Predicted effects of sequence changes in a nanobody against a HicB-like antitoxin

The target was the HicB-like antitoxin of toxin-antitoxin system domain-containing protein, from Acidobacteriota.

Target sequence: MPKAKKTYSYQINVVPEKEGGYTVLVPSLPGCISYGASVEEAAANAREAIELHLENLAAHKEPIPDGNDSVCIFTTLVQVTPSHV

Starting nanobody sequence: QVQLQESGGGLVQAGGSLRLSCAASGNSFRFQVVGWYRQAPGKERELVASINPDGSTNYADSVKGRFTISRDNAKNTVYLQMNSLKPEDTAVYYCAAGKHYFSLFGGLGEEQVSYWGQGTQVTVSS

Predicted complex (target, then binder):
């Protein structure tokens, strides 16, 4: 049984689909995949799926992965002004 | 707007075959759990078959060996091939797409369905 007030953080990867909609992958929970018609819907479904996944892990007495237990990924934007455009 | 459109239902004699199709617009089946539910008059809606993103399938015991679910990602379409039909297969068939897939704990329970089609009638006469 998890202690009250523990908060977990998990990176999600939101992948646009060619036919519309979004797939959400959770790198530290590779068996947990979500979907949504919009980014907002997909993210909301991912939160629900992560909670259900953690509850199932706890119910089966499996360890709960720490979302920050491996490689840090930093993503940023770089603005450019090409000389010849 | 997500829309699931079933087709291929109709009237068929016992022992016959039908193929149902479910095409999606505004949504991609590629990584979703997709399935078929059916509801006969006076009965609860029941899962008939589902197909997972990895291609694995699940079937109700009453249809195993007779029905085959498949996915064509290029057409964004899921099919239910129904062979050796019986009068007991008479029902409205609904396409269903889930909002989650759990490879370790998965299934397509009714509570996991985000999108339903409008249904297509299948009637199997004696």
């Amino acid at each position: 049984m998890p202690k009250a007030k523990k908060t977990y953080s998990y990176q999600i990867n939101v992948v646009p689909e060619k036919e519309g909609g979004y797939t959400v992958l959770v790198p530290s929970l590779p068996g947990c995949i979500s979907y949504g018609a919009s980014v907002e819907e997909a993210a909301a479904n991912a939160r629900e799926a992560i909670e259900l996944h953690l509850e199932n892990l706890a119910a089966h007495k499996e360890p709960i992965p720490d979302g920050n237990d491996s490689v840090c990924i930093f993503t940023t934007l770089v603005q450019v002004t090409p000389s010849h455009v | 707007q997500v829309q699931l459109q079933e087709s291929g239902g109709g009237l068929v004699q016992a022992g016959g075959s039908l193929r149902l199709s479910c095409a999606a617009s505004g949504n991609s089946f590629r990584f979703q759990v997709v399935g078929w539910y059916r509801q006969a008059p006076g009965k609860e809606r029941e899962l008939v078959a589902s197909i997972n993103p990895d291609g694995s399938t699940n079937y109700a015991d009453s249809v195993k060996g007779r029905f085959t679910i498949s996915r064509d990602n290029a057409k964004n379409t899921v099919y239910l091939q129904m062979n050796s039909l019986k009068p007991e297969d008479t029902a409205v068939y609904y396409c269903a797409a889930g909002k989650h897939y759990f490879s370790l704990f998965g299934g397509l329970g009714e509570e996991q369905v985000s999108y339903w089609g409008q249904g297509t009638q299948v009637t199997v006469s004696s």

All structures, and the effects of all sequence changes, were inferred with a structure prediction model; nothing was measured. Residues are numbered sequentially along each chain, not by an antibody scheme.

1. The first mutant carried V33P in CDR1 and E111D in CDR3 of the nanobody, and it is predicted to bind more tightly than the starting design. It became the template. The starting design had no reliably predicted binding position, so its contacts could not be compared. In the mutant, neither Pro33 nor Asp111 held a lasting contact with the target. The contacts therefore do not explain the gain, and the two changes were not separated.

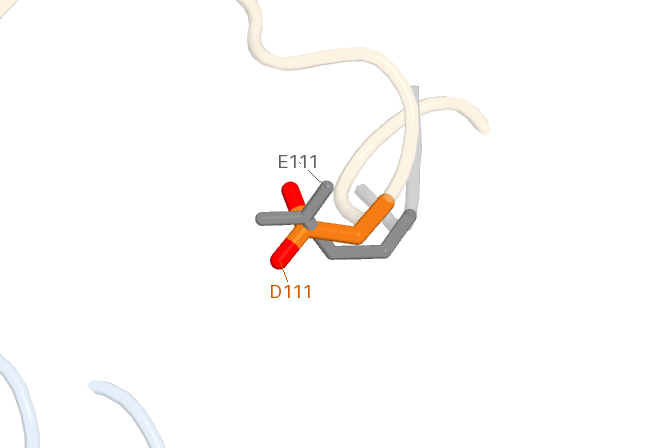
Close-up of E111D, with the old side chain in gray and the new one in orange, the old binder laid onto the new pose; target residues would be blue, but none is close enough to be drawn. The close-ups each come from a single predicted structure, whose polar contacts are dashed; the description keeps to bonds found in a majority of the models.

2. L104D, in CDR3, is predicted to diminish binding, and the template was kept. In the template, Leu104 rested against the target's Pro30. With Asp104, the binding position was no longer predicted with confidence. A likely reason is that a charged side chain is a poor substitute for a greasy one beside proline.

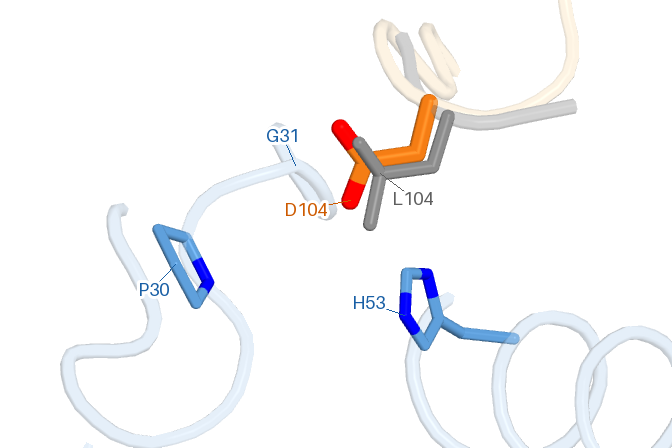
Close-up of L104D, with target residues Pro30, Gly31 and His53 drawn.

3. The next mutant carried N52I in CDR2. The predicted effect was strongly negative, and the change was not carried forward. Asn52 had made no lasting contact with the target, and the mutant gave no dependable binding position. The contacts offer no explanation for so large a loss.

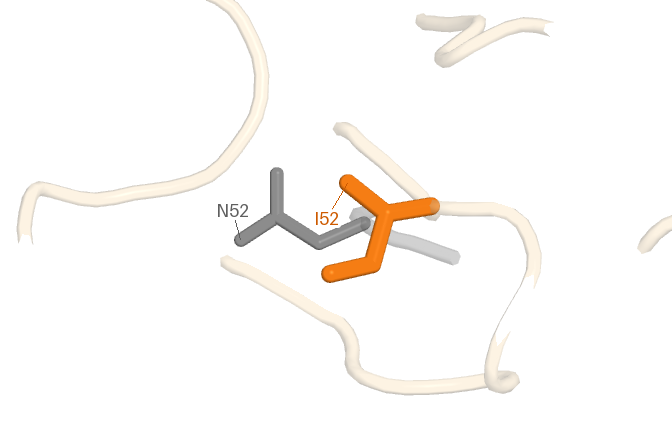
Close-up of N52I, with no target residue close enough to be drawn.

4. Y101W, in CDR3, is predicted to leave binding essentially unchanged, so the template stayed as it was. Tyr101 formed a backbone-to-backbone hydrogen bond with the target's Ile33 and also packed against that residue. Trp101 did both as well. Nearby, binder Phe102 lost its contact with target Cys32, with no clear cost. One large aromatic side chain probably replaced another adequately against isoleucine.

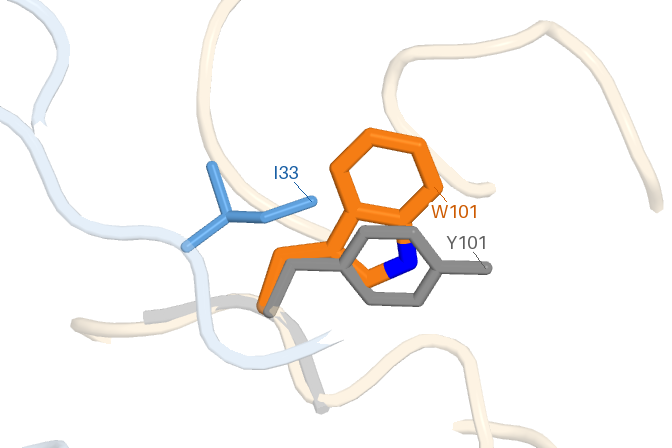
Close-up of Y101W, with target residue Ile33 drawn.

5. This mutant combined N27L and F31Y in CDR1 with Y101N and F105M in CDR3. Predicted binding was far weaker, and the template was retained. Before the changes, Asn27 only grazed the target's Glu19 and Tyr35, while Phe31 lay against Glu17 and Tyr35. Tyr101 held Ile33, and Phe105 covered His53, Asn56, Leu57 and His60. No trustworthy binding position remained afterwards. Replacing aromatic side chains at positions 101 and 105 may have contributed, but the four changes cannot be ranked.

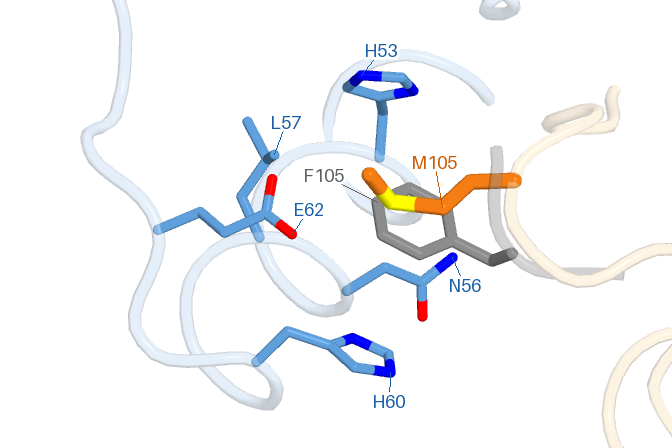
Close-up of F105M, with target residues His53, Asn56, Leu57, His60 and Glu62 drawn.

6. R30Q in CDR1 and F105I in CDR3 were made together, and the pair is predicted to bind much more weakly than the template, which was kept. Arg30 had formed a salt bridge with the target's Glu17, and Phe105 had packed against His53, Asn56, Leu57 and His60. The mutant's binding position was not predicted reliably. Glutamine has no charge to pair with glutamate, and isoleucine has no aromatic ring; either loss could matter, and this mutant does not show which did.

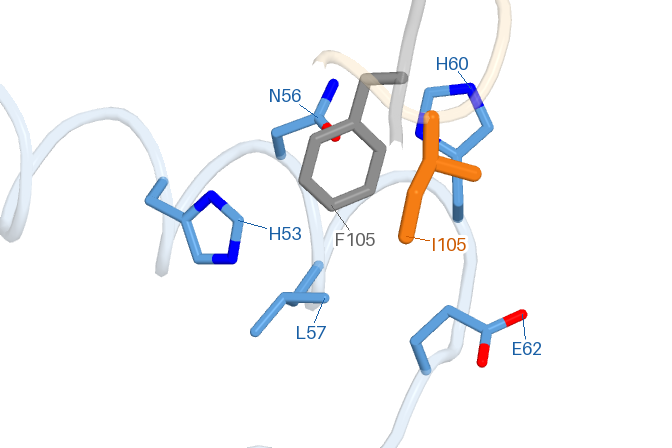
Close-up of F105I, with target residues His53, Asn56, Leu57, His60 and Glu62 drawn.

7. N58E, in CDR2, had almost no predicted effect on binding, and the template did not change. Neither Asn58 nor Glu58 made a lasting contact with the target. A side chain that does not engage the target would be expected to have little influence, even when a negative charge is added.

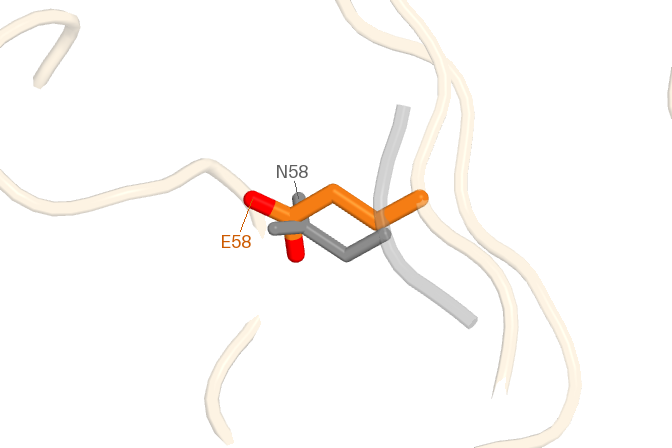
Close-up of N58E, with no target residue close enough to be drawn.

8. Four changes were combined here: Q32M in CDR1, and H100F, F102L and L104D in CDR3. Together they are predicted to boost binding, and this mutant became the template. His100 had touched the target's Ser34, Asn45, Glu48 and Ala49, with a hydrogen bond to Glu48. Phe100 kept Ser34, Glu48 and Ala49, gave up Asn45 and reached Leu52. Leu102 covered the same residues as Phe102 had: Cys32, Ala49, Leu52 and His53. Asp104 made only slight contact with Pro30, Gly31 and His53, and residue 32 made no lasting contact before or after. Elsewhere, Lys99 gained a backbone hydrogen bond with Tyr35 but lost its salt bridge with Glu48, while Asp111 and Gln112 came to rest on Leu52. The added nonpolar contact with Leu52 may have helped, but the gain belongs to the group. L104D had lowered predicted binding when made alone.

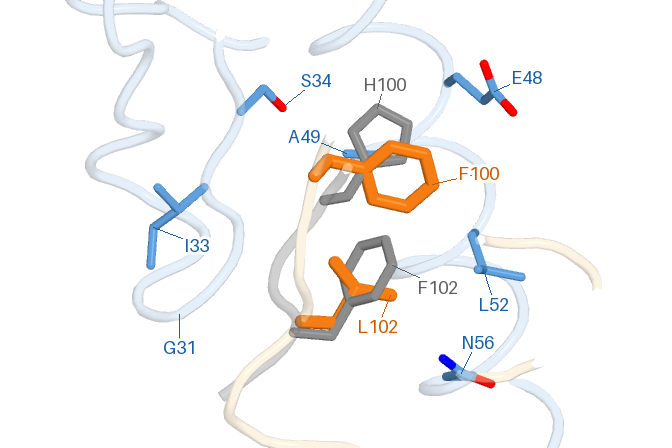
Close-up of H100F and F102L, with target residues Gly31, Ile33, Ser34, Glu48, Ala49, Leu52 and Asn56 drawn.

9. L102S and S103A, neighbors in CDR3, gave a mutant predicted to bind more weakly, and the template was kept. Leu102 had packed against the target's Cys32, Ala49, Leu52 and His53, and Ser103 had formed a backbone-to-backbone hydrogen bond with Gly31. Neither contact could be confirmed in the mutant, whose position was uncertain. The small, polar Ser102 probably covered the nonpolar part of this surface less well, although the effect of S103A was not isolated.

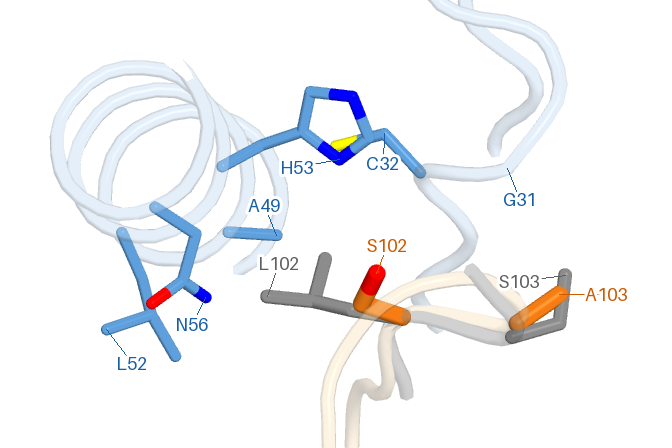
Close-up of L102S and S103A, with target residues Gly31, Cys32, Ala49, Leu52, His53 and Asn56 drawn.

10. F105Y, a single change in CDR3, is predicted to weaken binding severely, so the template remained. Phe105 had lain against the target's His53, Asn56, Leu57 and His60, and with Tyr105 no confident binding position was found. Tyrosine keeps the ring and adds a polar hydroxyl, which this site may accommodate poorly.

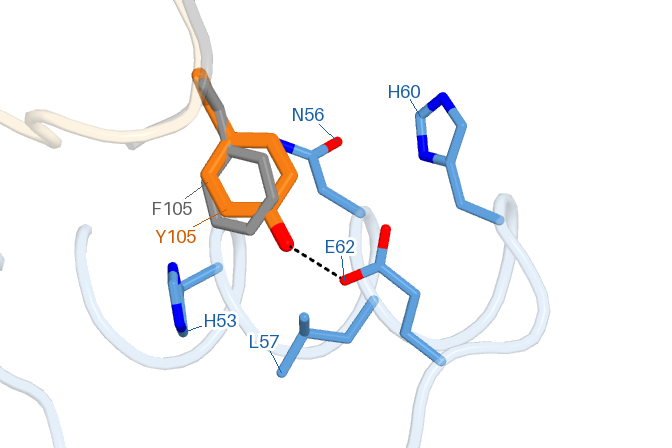
Close-up of F105Y, with target residues His53, Asn56, Leu57, His60 and Glu62 drawn.

11. Q112A, near the end of CDR3, gave stronger predicted binding and was carried forward in a new template. Gln112 had packed against the target's Leu52, whereas Ala112 made no lasting contact. Other contacts shifted: Pro33 and Pro53 settled against Tyr35, and Lys99 regained its salt bridge with Glu48. In exchange, Ser28 left Tyr35, Arg30 lost a salt bridge with Glu19, and Tyr101 no longer packed against Ile33. The smaller side chain may have permitted a more favorable overall arrangement.

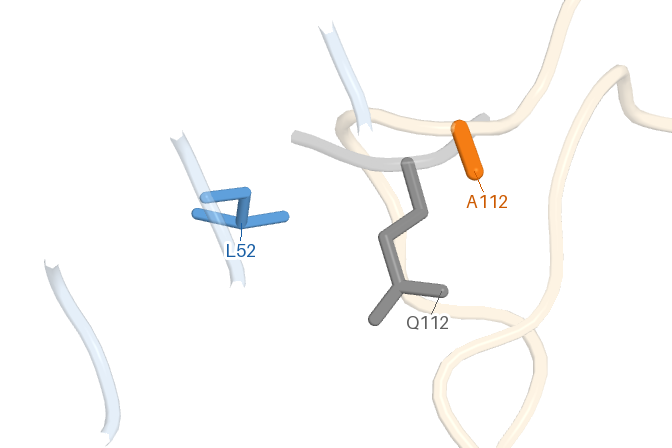
Close-up of Q112A, with target residue Leu52 drawn.

12. F100Q and D104I, both in CDR3, produced a mutant with a strongly negative predicted effect, and the template was left alone. Phe100 had packed against the target's Ser34, Glu48, Ala49 and Leu52, while Asp104 only grazed Pro30. The mutant had no dependable binding position. Loss of the aromatic ring beside Ala49 and Leu52 is a plausible cause, but the contribution of D104I is unknown.

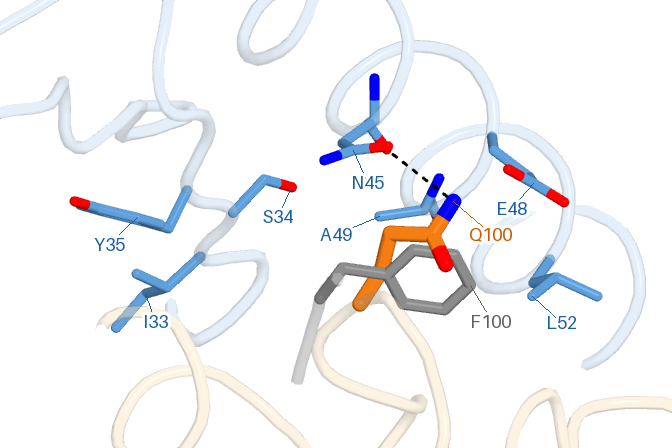
Close-up of F100Q, with target residues Ile33, Ser34, Tyr35, Asn45, Glu48, Ala49 and Leu52 drawn.

13. F105Y was then paired with D111G, also in CDR3. Predicted binding was weaker, and the template was retained. Here Tyr105 kept the target's His53, Asn56 and His60 but lost Leu57. Residue 111 made only marginal contact with Leu52 before and after. Pro33 and Pro53 moved off Tyr35, and Lys99 exchanged Glu48 for Glu41, while Ser28 regained Tyr35 and Tyr101 regained Ile33. The loss of nonpolar contact at Leu57 may be part of the reason.

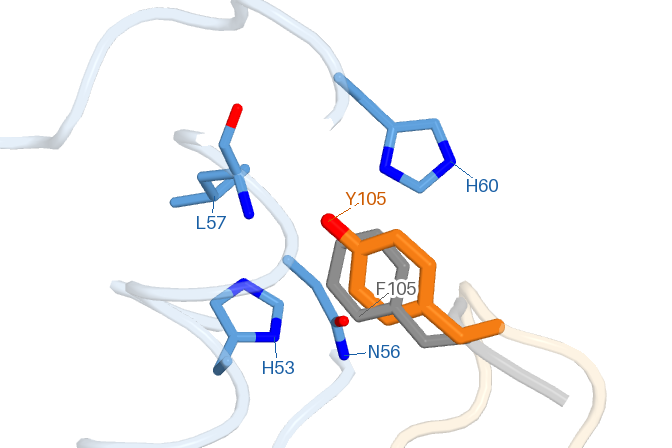
Close-up of F105Y, with target residues His53, Asn56, Leu57 and His60 drawn.

14. N52I was made again, now in the newer template, and is predicted to improve binding; it was carried forward. Both Asn52 and Ile52 made only slight contact with the target's Tyr35. The opposite result in the earlier template shows that the effect depends on the surrounding sequence. The contacts do not explain the improvement.

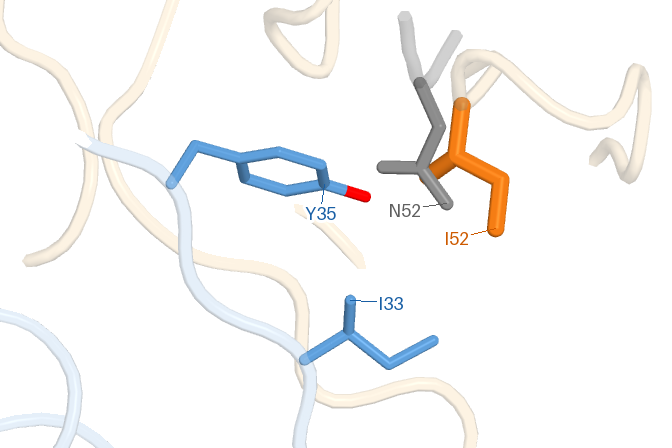
Close-up of N52I, with target residues Ile33 and Tyr35 drawn.

15. With R30Y, in CDR1, the predicted effect was positive, and the mutant became the template. Arg30 had only skimmed the target's Glu19, whereas Tyr30 packed against it. Leu102 lost its contact with Ala49. Since Arg30 was no longer forming a salt bridge, little charge pairing was given up, and the broad aromatic side chain probably covered Glu19 better.

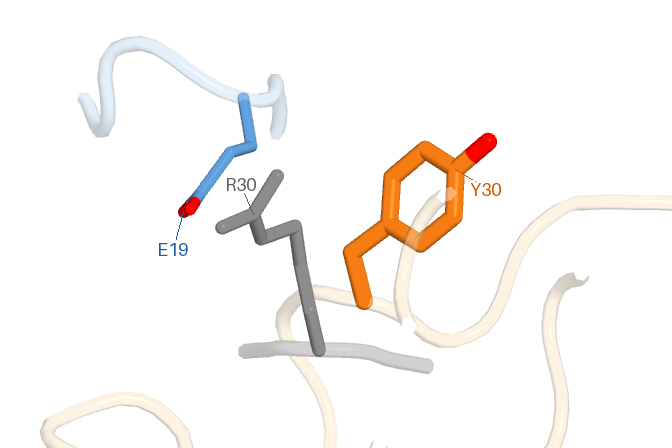
Close-up of R30Y, with target residue Glu19 drawn.

16. K99T and F105Y, both in CDR3, are together predicted to bind far more weakly, and the template was kept. Lys99 had formed a backbone-to-backbone hydrogen bond with the target's Tyr35, packed against Asn45 and made a salt bridge with Glu48. Phe105 had held its usual four residues. No reliable position was predicted for the mutant. Threonine cannot supply the positive charge that faced Glu48, but F105Y had already proved costly in the predictions without K99T.

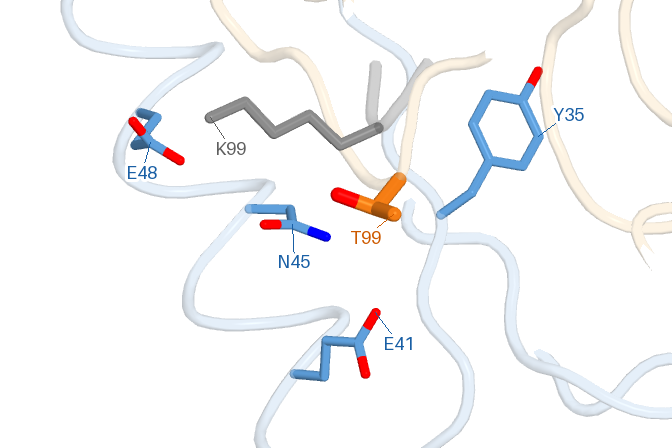
Close-up of K99T, the variant laid onto the earlier design's pose, with target residues Tyr35, Glu41, Asn45 and Glu48 drawn.

The best design overall was the R30Y mutant, which also carried V33P, E111D, Q32M, H100F, F102L, L104D, Q112A and N52I. It is predicted to bind far more tightly than the starting design, with a confidently modelled interface.

Final nanobody sequence: QVQLQESGGGLVQAGGSLRLSCAASGNSFYFMPVGWYRQAPGKERELVASIIPDGSTNYADSVKGRFTISRDNAKNTVYLQMNSLKPEDTAVYYCAAGKFYLSDFGGLGEDAVSYWGQGTQVTVSS

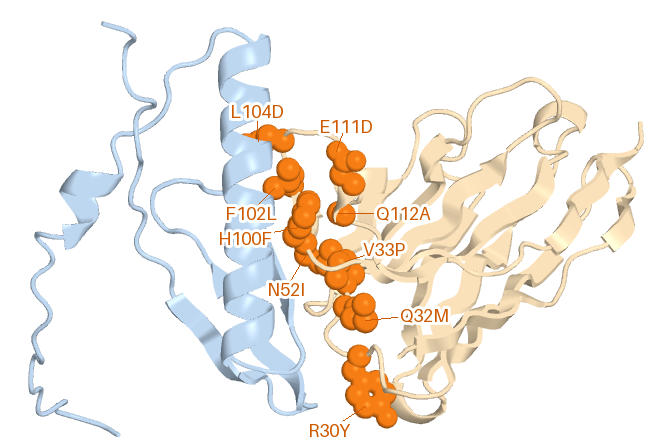
The whole final complex, with the target in pale blue, the binder in pale orange and the side chains that differ from the start shown as orange spheres.

What the predictions favor against this target is a CDR3 that lies along the strand from Gly31 to Tyr35 and presents nonpolar side chains to the neighboring helix. In the final model, the backbones of Lys99, Tyr101 and Ser103 hydrogen bond with Tyr35, Ile33 and Gly31. Position 105 gave the clearest lesson: phenylalanine is favored over His53, Asn56, Leu57 and His60. Tyrosine alone was costly, and every mutant with methionine, isoleucine or tyrosine there was predicted to be weaker.

Phenylalanine at 100 and leucine at 102 suit the surface around Leu52, and polar replacements are best avoided, though these were tested only alongside other changes. Lysine at 99 matches Glu48 in charge, but its importance was not isolated. Position 101 accepts tyrosine or tryptophan. At the edge, tyrosine at 30 is favored beside Glu19, and prolines at 33 and 53 rest on Tyr35. Alanine is preferred to glutamine at 112. Positions 52 and 104 call for caution: isoleucine at 52 hurt in one template and helped in another, while aspartate at 104 hurt alone yet belonged to a favorable group.